# Tuning a nanobody against an Okeania response regulator

The starting design is a nanobody (VHH) modelled against a response regulator from an unclassified Okeania, possibly a single domain of that protein. Nothing here was measured: all structures and binding effects are computational predictions.

Target sequence: MKSETILIVDNSITVRQLLSMTFIKAGYQVEVAKDGLEVWKKLPNNLHVDLISLNIEMPRMNGQELAWKIRKDSKLQNLPIVFMTSRGTSRMGLAIEQLVKNCAYMTKPYVEEKVLETVKNLLKK

Starting nanobody: QVQLVESGGGLVQPGGRLRLSCAASGFKLPILLSQWYRQSPGTERELVAAIYGASNTPDYGDSVKGRFTISRDNAKTTVYLEMNSLKPEDTATYYCSAVDRRDRYWGRGTQVTVSS

Backbone model:
């Protein structure tokens, strides 16, 4: 079976590397982007990704703004998104999930097993 | 046996340039991530740069952004670190790392000394 590709979007190189190692160990391919502008340059240019791990707190174009753009794009609108945040609450998670279909919501710091389970469940859909 | 061999280190004046190479051999699985780390005595290893195997996307630590460039040859057997505008603070042993889906491997390191 062909392995899925996860795009990791976070402005911290430490987080990008940590998640890259986690996903590689689990058998995924990985790509990275440091902000929403970099993501938007990559996705329309035939970069195939199966899921985005997306940090919310980013300068200029935050993760919610990026997710909105993705859902408006006819080719990308169903792309699974895992939102990552430092300051999340259960109420924020519910609000995001009501506005953005096919997503999940997680708070930092990450537990590897929970991250992988969440990603696996979203990729099943 | 999997082997990573760094080369290209040496002594250079501030403002100078060096190009490090990391030659990979013995890998049975595709290399998915290649990295350069550095370490000075009494400190922990610091991630300097990384390159992702499928796309050749580079990634850099803040202390070297704009001065260092990571790249990989077409055969995907050698990873380079081109270091420009070197500072005394860049003095360290530089280690190559490669990651496949099973494990992470390390080279023995090459010394870079920026003298003042």
């Amino acid at each position: 079976m062909k392995s899925e590709t996860i795009l990791i979007v976070d402005n911290s190189i430490t987080v990008r590397q940590l998640l890259s190692m986690t996903f590689i160990k689990a058998g995924y391919q990985v790509e990275v982007a440091k902000d929403g502008l970099e993501v938007w340059k990559k996705l329309p240019n035939n970069l195939h990704v199966d899921l985005i791990s997306l940090n919310i707190e980013m300068p200029r174009m935050n993760g919610q703004e990026l997710a909105w753009k993705i859902r408006k794009d006819s080719k990308l609108q169903n792309l699974p998104i895992v939102f990552m945040t430092s300051r999340g609450t259960s109420r924020m998670g519910l609000a995001i999930e009501q506005l953005v279909k096919n997503c999940a919501y997680m708070t930092k710091p990450y537990v590897e097993e929970k991250v992988l389970e969440t990603v696996k469940n979203l990729l099943k859909k | 046996q999997v082997q990573l061999v760094e080369s290209g280190g040496g002594l250079v004046q501030p403002g100078g340039r060096l190009r490090l190479s990391c030659a990979a051999s013995g890998f049975k699985l595709p290399i998915l991530l290649s990295q350069w780390y550095r370490q000075s005595p009494g400190t922990e290893r610091e991630l300097v740069a990384a390159i992702y195997g499928a796309s050749n996307t580079p990634d850099y630590g803040d202390s070297v952004k704009g001065r260092f460039t990571i790249s990989r040859d077409n055969a995907k057997t050698t990873v380079y670190l081109e270091m420009n505008s070197l500072k005394p603070e860049d003095t360290a042993t530089y280690y190559c790392s490669a990651v496949d889906r099973r494990d992470r491997y390390w080279g023995r390191g090459t010394q870079v000394t920026v003298s003042s």

Residues are numbered sequentially along each chain, without an antibody numbering scheme.

The nanobody lies across a helix and a neighboring strand of the target. From CDR1, Leu32 and Leu33 rest against target Ile24, and Gln35 hydrogen-bonds to target Gln17. Framework Leu47 covers target Ile13 and Gln17, while Val99 and Arg104 of CDR3 meet target Met21.

In CDR2, Tyr52 hydrogen-bonds to target Gln17 and lies over the strand's Val30 and Val32. Ser55 and Thr57 hydrogen-bond to target Glu31 and Lys42, respectively, and Asp59 forms a salt bridge with target Arg16. Each round mutates the current lead, initially this design.

## Round 1: A54N/D59Y/V99W

Against the current lead, A54N/D59Y/V99W loses heavily on predicted affinity. No reliable pose emerges, so explanations rest on the old contacts. Tyrosine cannot replace Asp59's salt bridge to target Arg16, and tryptophan may be too bulky where Val99 meets target Met21. Ala54 only grazes the target. The starting design stays.

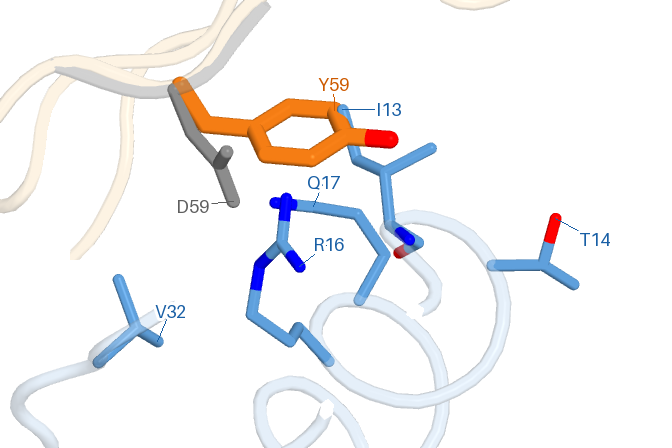
D59Y laid onto the earlier design's pose near target Ile13, Arg16 and Gln17, with the old side chain gray, the new one orange and target residues blue. Throughout, dashed lines are the polar contacts of just the one model drawn; only those that persist from model to model count as bonds in the text.

## Round 2: L32A/A54R

Judged against the current lead, L32A/A54R has a firmer predicted hold. Ala32 still touches target Ile24, so leucine's bulk appears dispensable. The long Arg54 reaches further than alanine, hydrogen-bonding to target Thr5 and lying against Gln29. The binder's Tyr52 also gains contact with target Ser20. Either mutation could be responsible, and both are carried forward.

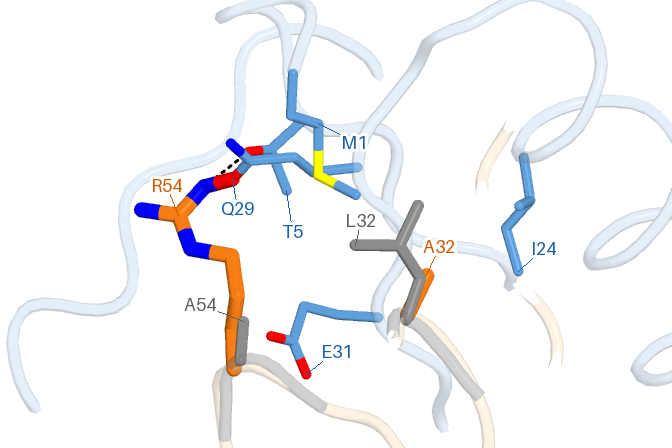
A54R and L32A with target Thr5, Ile24 and Gln29.

## Round 3: Y52D/V99Y

Y52D/V99Y is predicted to be strongly unfavorable for binding. The variant has no dependable pose. Tyr52 covers target Ser20, Val30 and Val32 in the lead, and a short, charged aspartate is probably a poor partner for those valines. Tyrosine at 99 again puts a large ring where valine meets target Met21. Neither is kept.

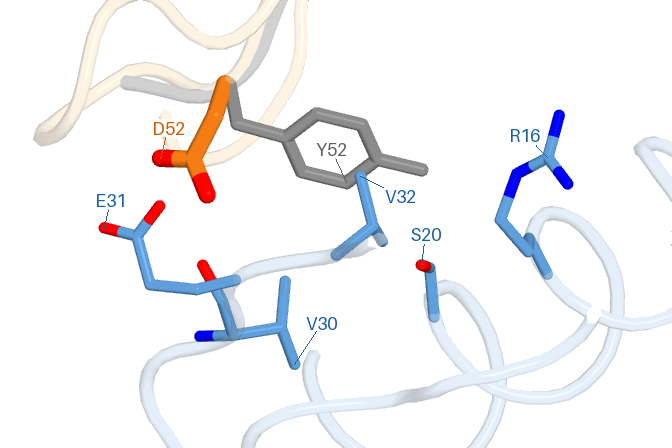
Y52D laid onto the earlier design's pose beside target Ser20, Val30 and Val32.

## Round 4: G53I/D100N

Versus the current lead, G53I/D100N is predicted to bind better. The contacts do not readily explain why. Position 53 makes no lasting target contact as either residue, and Asn100 only brushes target Ile24 and Lys25, much as aspartate brushed Ile24. Elsewhere, the binder's Asp59 gains a hydrogen bond to target Gln17, while Arg54 loses its bond to target Thr5. This variant becomes the lead.

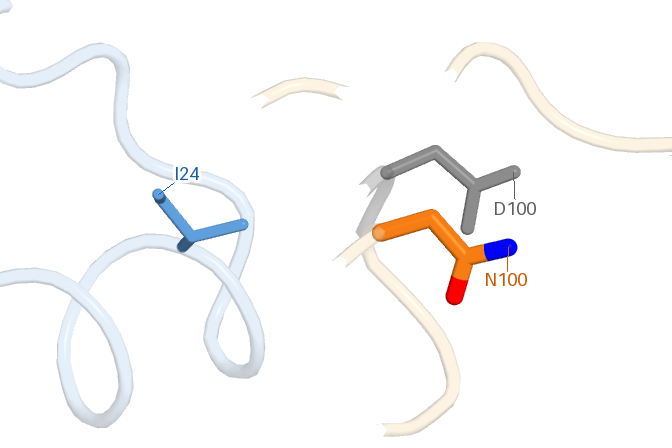
D100N beside target Ile24.

## Round 5: L33Y/R104M

The L33Y/R104M variant is expected to associate far less readily than the current lead. Tyr33 adds hydrogen bonds to target Gln17, including its backbone, and Met104 keeps arginine's contact with target Met21. However, the binder's Val99 leaves target Met21 and Ile24, and Asp59 loses its bond to target Gln17. The ring may win local contacts by displacing its neighbors. The lead is unchanged.

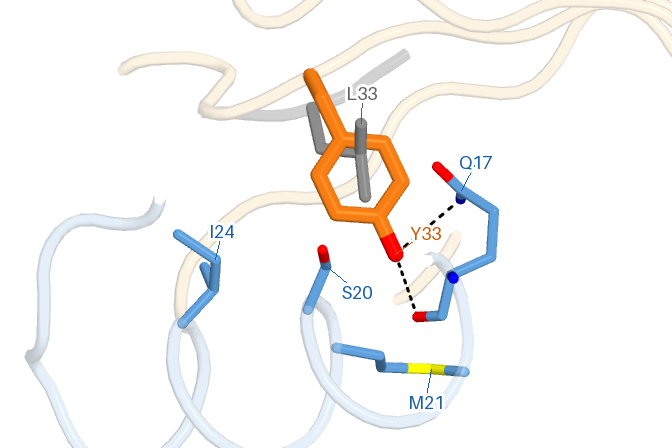
L33Y among target Gln17, Ser20, Met21 and Ile24.

## Round 6: Y52L/D59E/R101Q

For Y52L/D59E/R101Q, the computed binding verdict is favorable. Leu52 gives up tyrosine's hydrogen bonds to target Gln17 and Ser20 and settles along strand residues Val30, Glu31 and Val32, where the valines suit a nonpolar side chain.

Glu59, one carbon longer than aspartate, keeps the salt bridge to target Arg16 and the bond to Gln17 while adding packing against Arg16 and Val32. Gln101 touches target Met1, as arginine did. A closer fit at 52 and 59 is plausible, though no mutation is isolated. All three are carried forward.

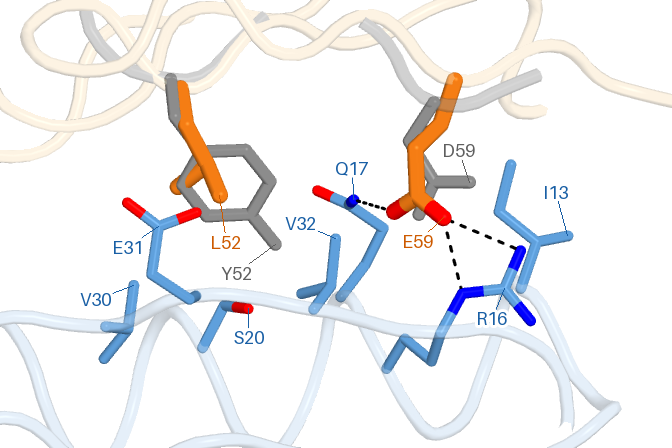
Y52L and D59E with target Arg16, Gln17, Val30, Glu31 and Val32.

## Round 7: L33T/Q35F/N100T

L33T/Q35F/N100T loses to the current lead on predicted affinity by a wide margin. Its placement on the target is uncertain. Phenylalanine cannot make Gln35's hydrogen bond to target Gln17, and threonine offers target Ile24 less nonpolar surface than Leu33 does. Asn100 has little contact to lose. The lead stays.

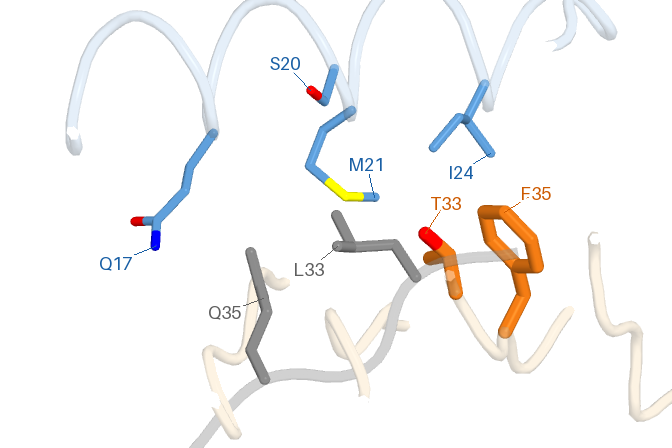
L33T and Q35F near target Gln17, Met21 and Ile24.

## Round 8: L33F/Q101F

With L33F/Q101F, the modelled hold is much looser than the current lead's. No trustworthy pose is found. Aromatic rings replace Leu33, against target Ile24, and Gln101, against target Met1. Both partners are nonpolar, so shape may matter more here than greasiness alone. The pair is dropped.

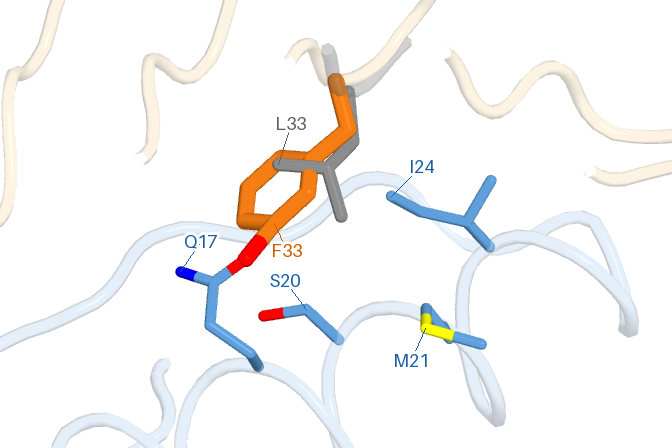
L33F near target Gln17, Ser20, Met21 and Ile24.

## Round 9: L33F/T57R

L33F/T57R is computed to be highly unfavorable for binding. Phe33 spreads across target Gln17, Ser20, Met21 and Ile24, but the binder's Val99 loses target Ile24, echoing the displacement seen with Tyr33. Arg57 replaces a barely engaged threonine and forms a salt bridge with target Glu31, yet also brings its positive charge close to target Lys42. Crowding, repulsion or both may be at work, and the lead stands.

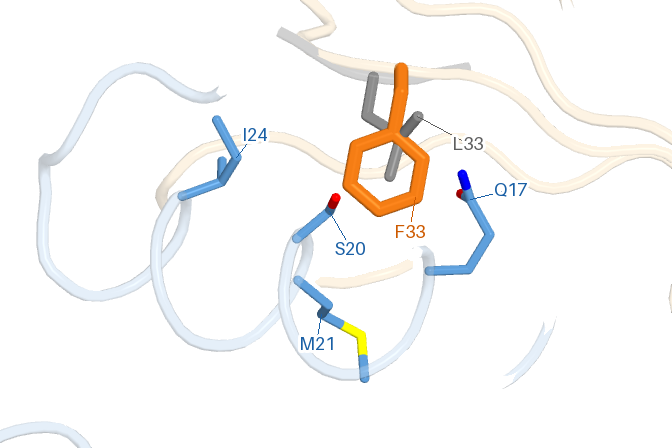
L33F against target Gln17, Ser20, Met21 and Ile24.

## Round 10: A50S/V99T

Versus the current lead, A50S/V99T is predicted to bind about equally well. Ser50 hydrogen-bonds to target Gln17, which alanine only skims. Threonine has nearly valine's branched shape, and at 99 it preserves contact with target Met21 and Ile24 while adding Lys25. These conservative changes seem tolerated together, but with no clear gain they are not adopted.

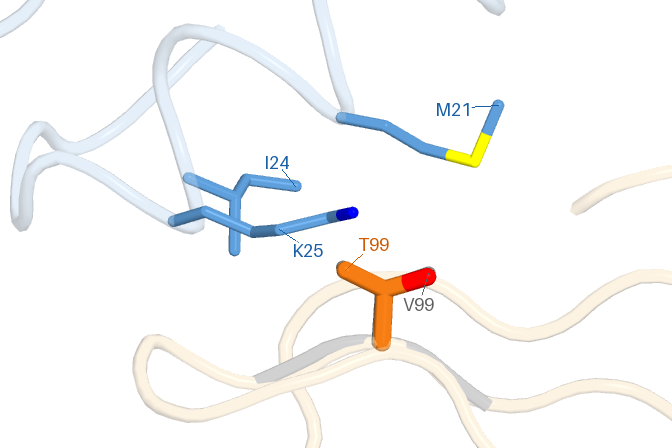
V99T with target Met21, Ile24 and Lys25.

## Round 11: L52R/R104K

L52R/R104K is expected to associate much less readily than the current lead. The model offers no convincing pose. Arginine puts a charge where Leu52 covers target Val30 and Val32, probably a poor trade despite nearby target Glu31. Lysine preserves Arg104's charge but changes the shape presented to target Met21. Both are discarded.

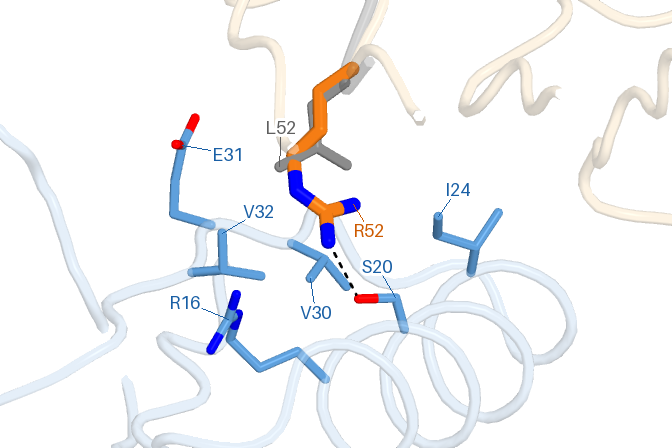
L52R near target Arg16, Val30, Glu31 and Val32.

## Round 12: Q35D/L52F/R104K

The predicted binding verdict on Q35D/L52F/R104K is strongly unfavorable. Much of the interface survives: Asp35 still hydrogen-bonds to target Gln17, and Lys104 still meets target Met21. Phe52 keeps the target valines but trades Glu31 for Ser20, and the binder's Glu59 loses its bond to target Gln17. A new charge at 35 could be costly, though the contacts hardly account for so large a drop. The lead holds.

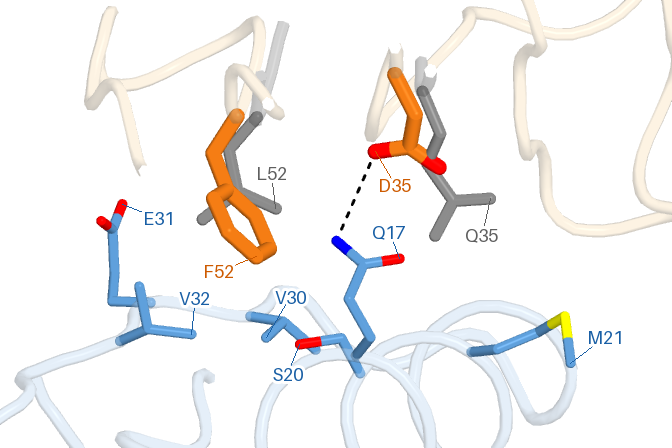
L52F and Q35D with target Gln17, Ser20, Val30 and Val32.

## Round 13: A32V/R54Y

Against the current lead, A32V/R54Y loses badly on computed affinity. Val32 touches target Ile24 just as alanine does. Tyr54 finds no stable partner, but Arg54 by now only grazes target Gln29. The binder's Gln101 even gains contact with target Gly27. These small shifts leave the loss unexplained, and Ala32 and Arg54 remain.

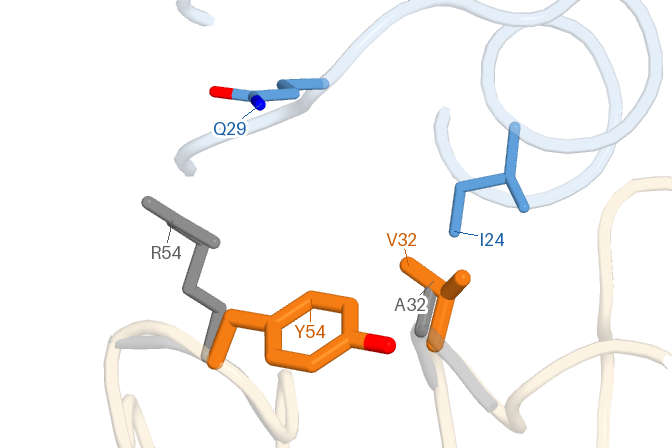
R54Y and A32V with target Ile24 and Gln29.

## Round 14: S55G/N100Y

The predicted hold of S55G/N100Y is far looser than the current lead's. Its pose is unresolved. Glycine removes the hydroxyl with which Ser55 can hydrogen-bond to target Glu31, and may make CDR2 more flexible. Tyrosine adds bulk where Asn100 merely skirts target Ile24 and Lys25. Either could hurt, and neither is retained.

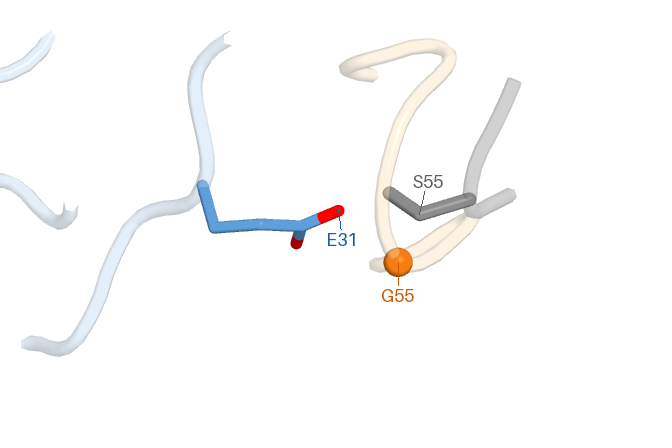
S55G laid onto the earlier design's pose beside target Glu31.

## Round 15: Q35W/R54T

Q35W/R54T is modelled as very unfavorable for binding. Trp35 presses against target Gln17 and Met21 but lacks glutamine's hydrogen bond, and the binder's Glu59 also loses its bond to target Gln17. Thr54 makes no persistent contact. The binder's Gln101 gains a hydrogen bond to the backbone of target Gly27, which apparently does not compensate. The lead is kept.

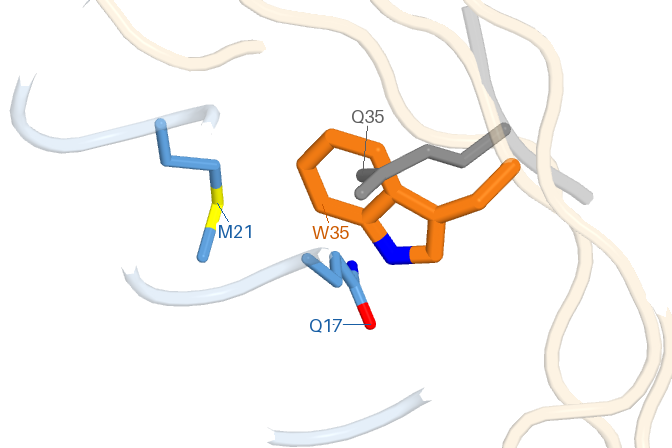
Q35W against target Gln17 and Met21.

## Round 16: E59K/V99L

Compared with the current lead, E59K/V99L is predicted to bind far worse. It yields no credible pose. Lysine reverses the charge facing target Arg16, so a salt bridge would likely become a repulsion. Leucine branches further from the backbone than Val99 and may fit target Met21 and Ile24 less well. The variant is set aside.

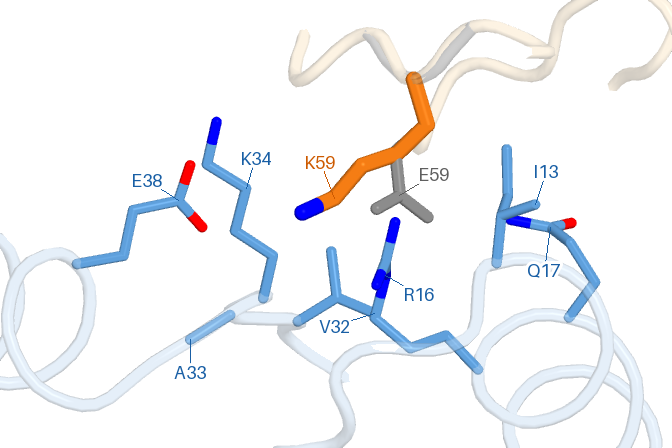
E59K laid onto the earlier design's pose near target Ile13, Arg16, Gln17 and Val32.

## Round 17: L52R/R104I

The L52R/R104I variant is expected to associate far less readily than the current lead. Arg52 hydrogen-bonds to target Gln17 and Ser20 but abandons Val30 and Glu31. The binder's Glu59 loses its packing on target Arg16 and Val32 and its bond to Gln17. Ile104 keeps target Met21 and adds Lys25. Arginine at 52 may be unsettling the neighboring contacts. The lead stays in place.

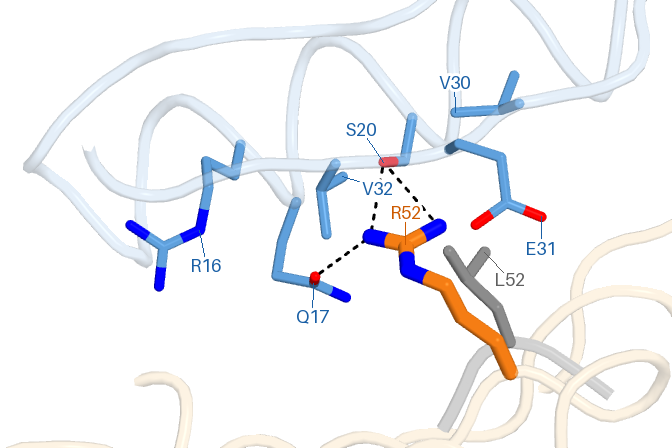
L52R among target Gln17, Ser20, Val30 and Val32.

## Round 18: A32S/V99I/R104D

For A32S/V99I/R104D, the computed binding verdict is unfavorable. Ser32 still touches target Ile24, and Ile99 keeps target Met21 and Ile24 while reaching Lys25. Asp104 forms a salt bridge with target Lys25 but gives up arginine's contact with Met21. An exposed salt bridge may not repay that lost packing, though the other mutations could contribute. None is adopted.

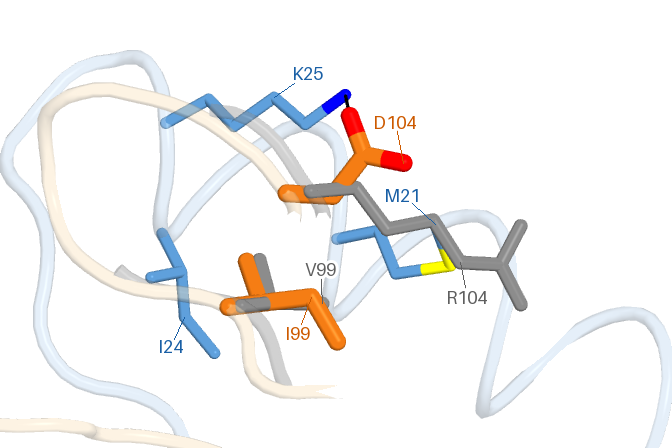
V99I and R104D with target Met21, Ile24 and Lys25.

## The resulting design and what the target wants

The best design is the lead from round 6, carrying L32A/Y52L/G53I/A54R/D59E/D100N/R101Q. It is predicted to bind far better than the starting design, with a confidently modelled interface.

Final nanobody: QVQLVESGGGLVQPGGRLRLSCAASGFKLPIALSQWYRQSPGTERELVAAILIRSNTPEYGDSVKGRFTISRDNAKTTVYLEMNSLKPEDTATYYCSAVNQRDRYWGRGTQVTVSS

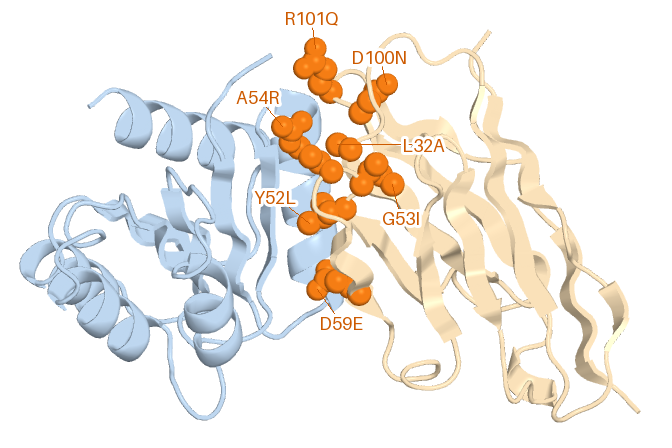
The whole final complex, with the target pale blue, the binder pale orange and side chains that differ from the start as orange spheres.

Because mutations always arrive in groups, preferences at single positions are inferences. Along the target helix, the predictions favor compact nonpolar side chains: Ala32 and Leu33 against target Ile24, and valine or the similarly shaped threonine at 99 against target Met21 and Ile24. They also favor retaining Arg104 beside target Met21 and the neutral Gln35 bonded to target Gln17. Framework Leu47, never varied, covers target Ile13 and Gln17.

In CDR2, the predictions favor leucine at 52 over target Val30 and Val32, serine at 55 for target Glu31, and an acidic side chain at 59, glutamate in the best design, for target Arg16 and Gln17. Ile53, Arg54 and Asn100 accompany predicted gains despite little lasting contact.

The predictions argue against aromatic rings at 33, 35 and 99, a charge at 52, and losing the negative charge at 59. Above all, they favor preserving the existing fit, since variants that add a contact while disturbing their neighbors repeatedly fare worse.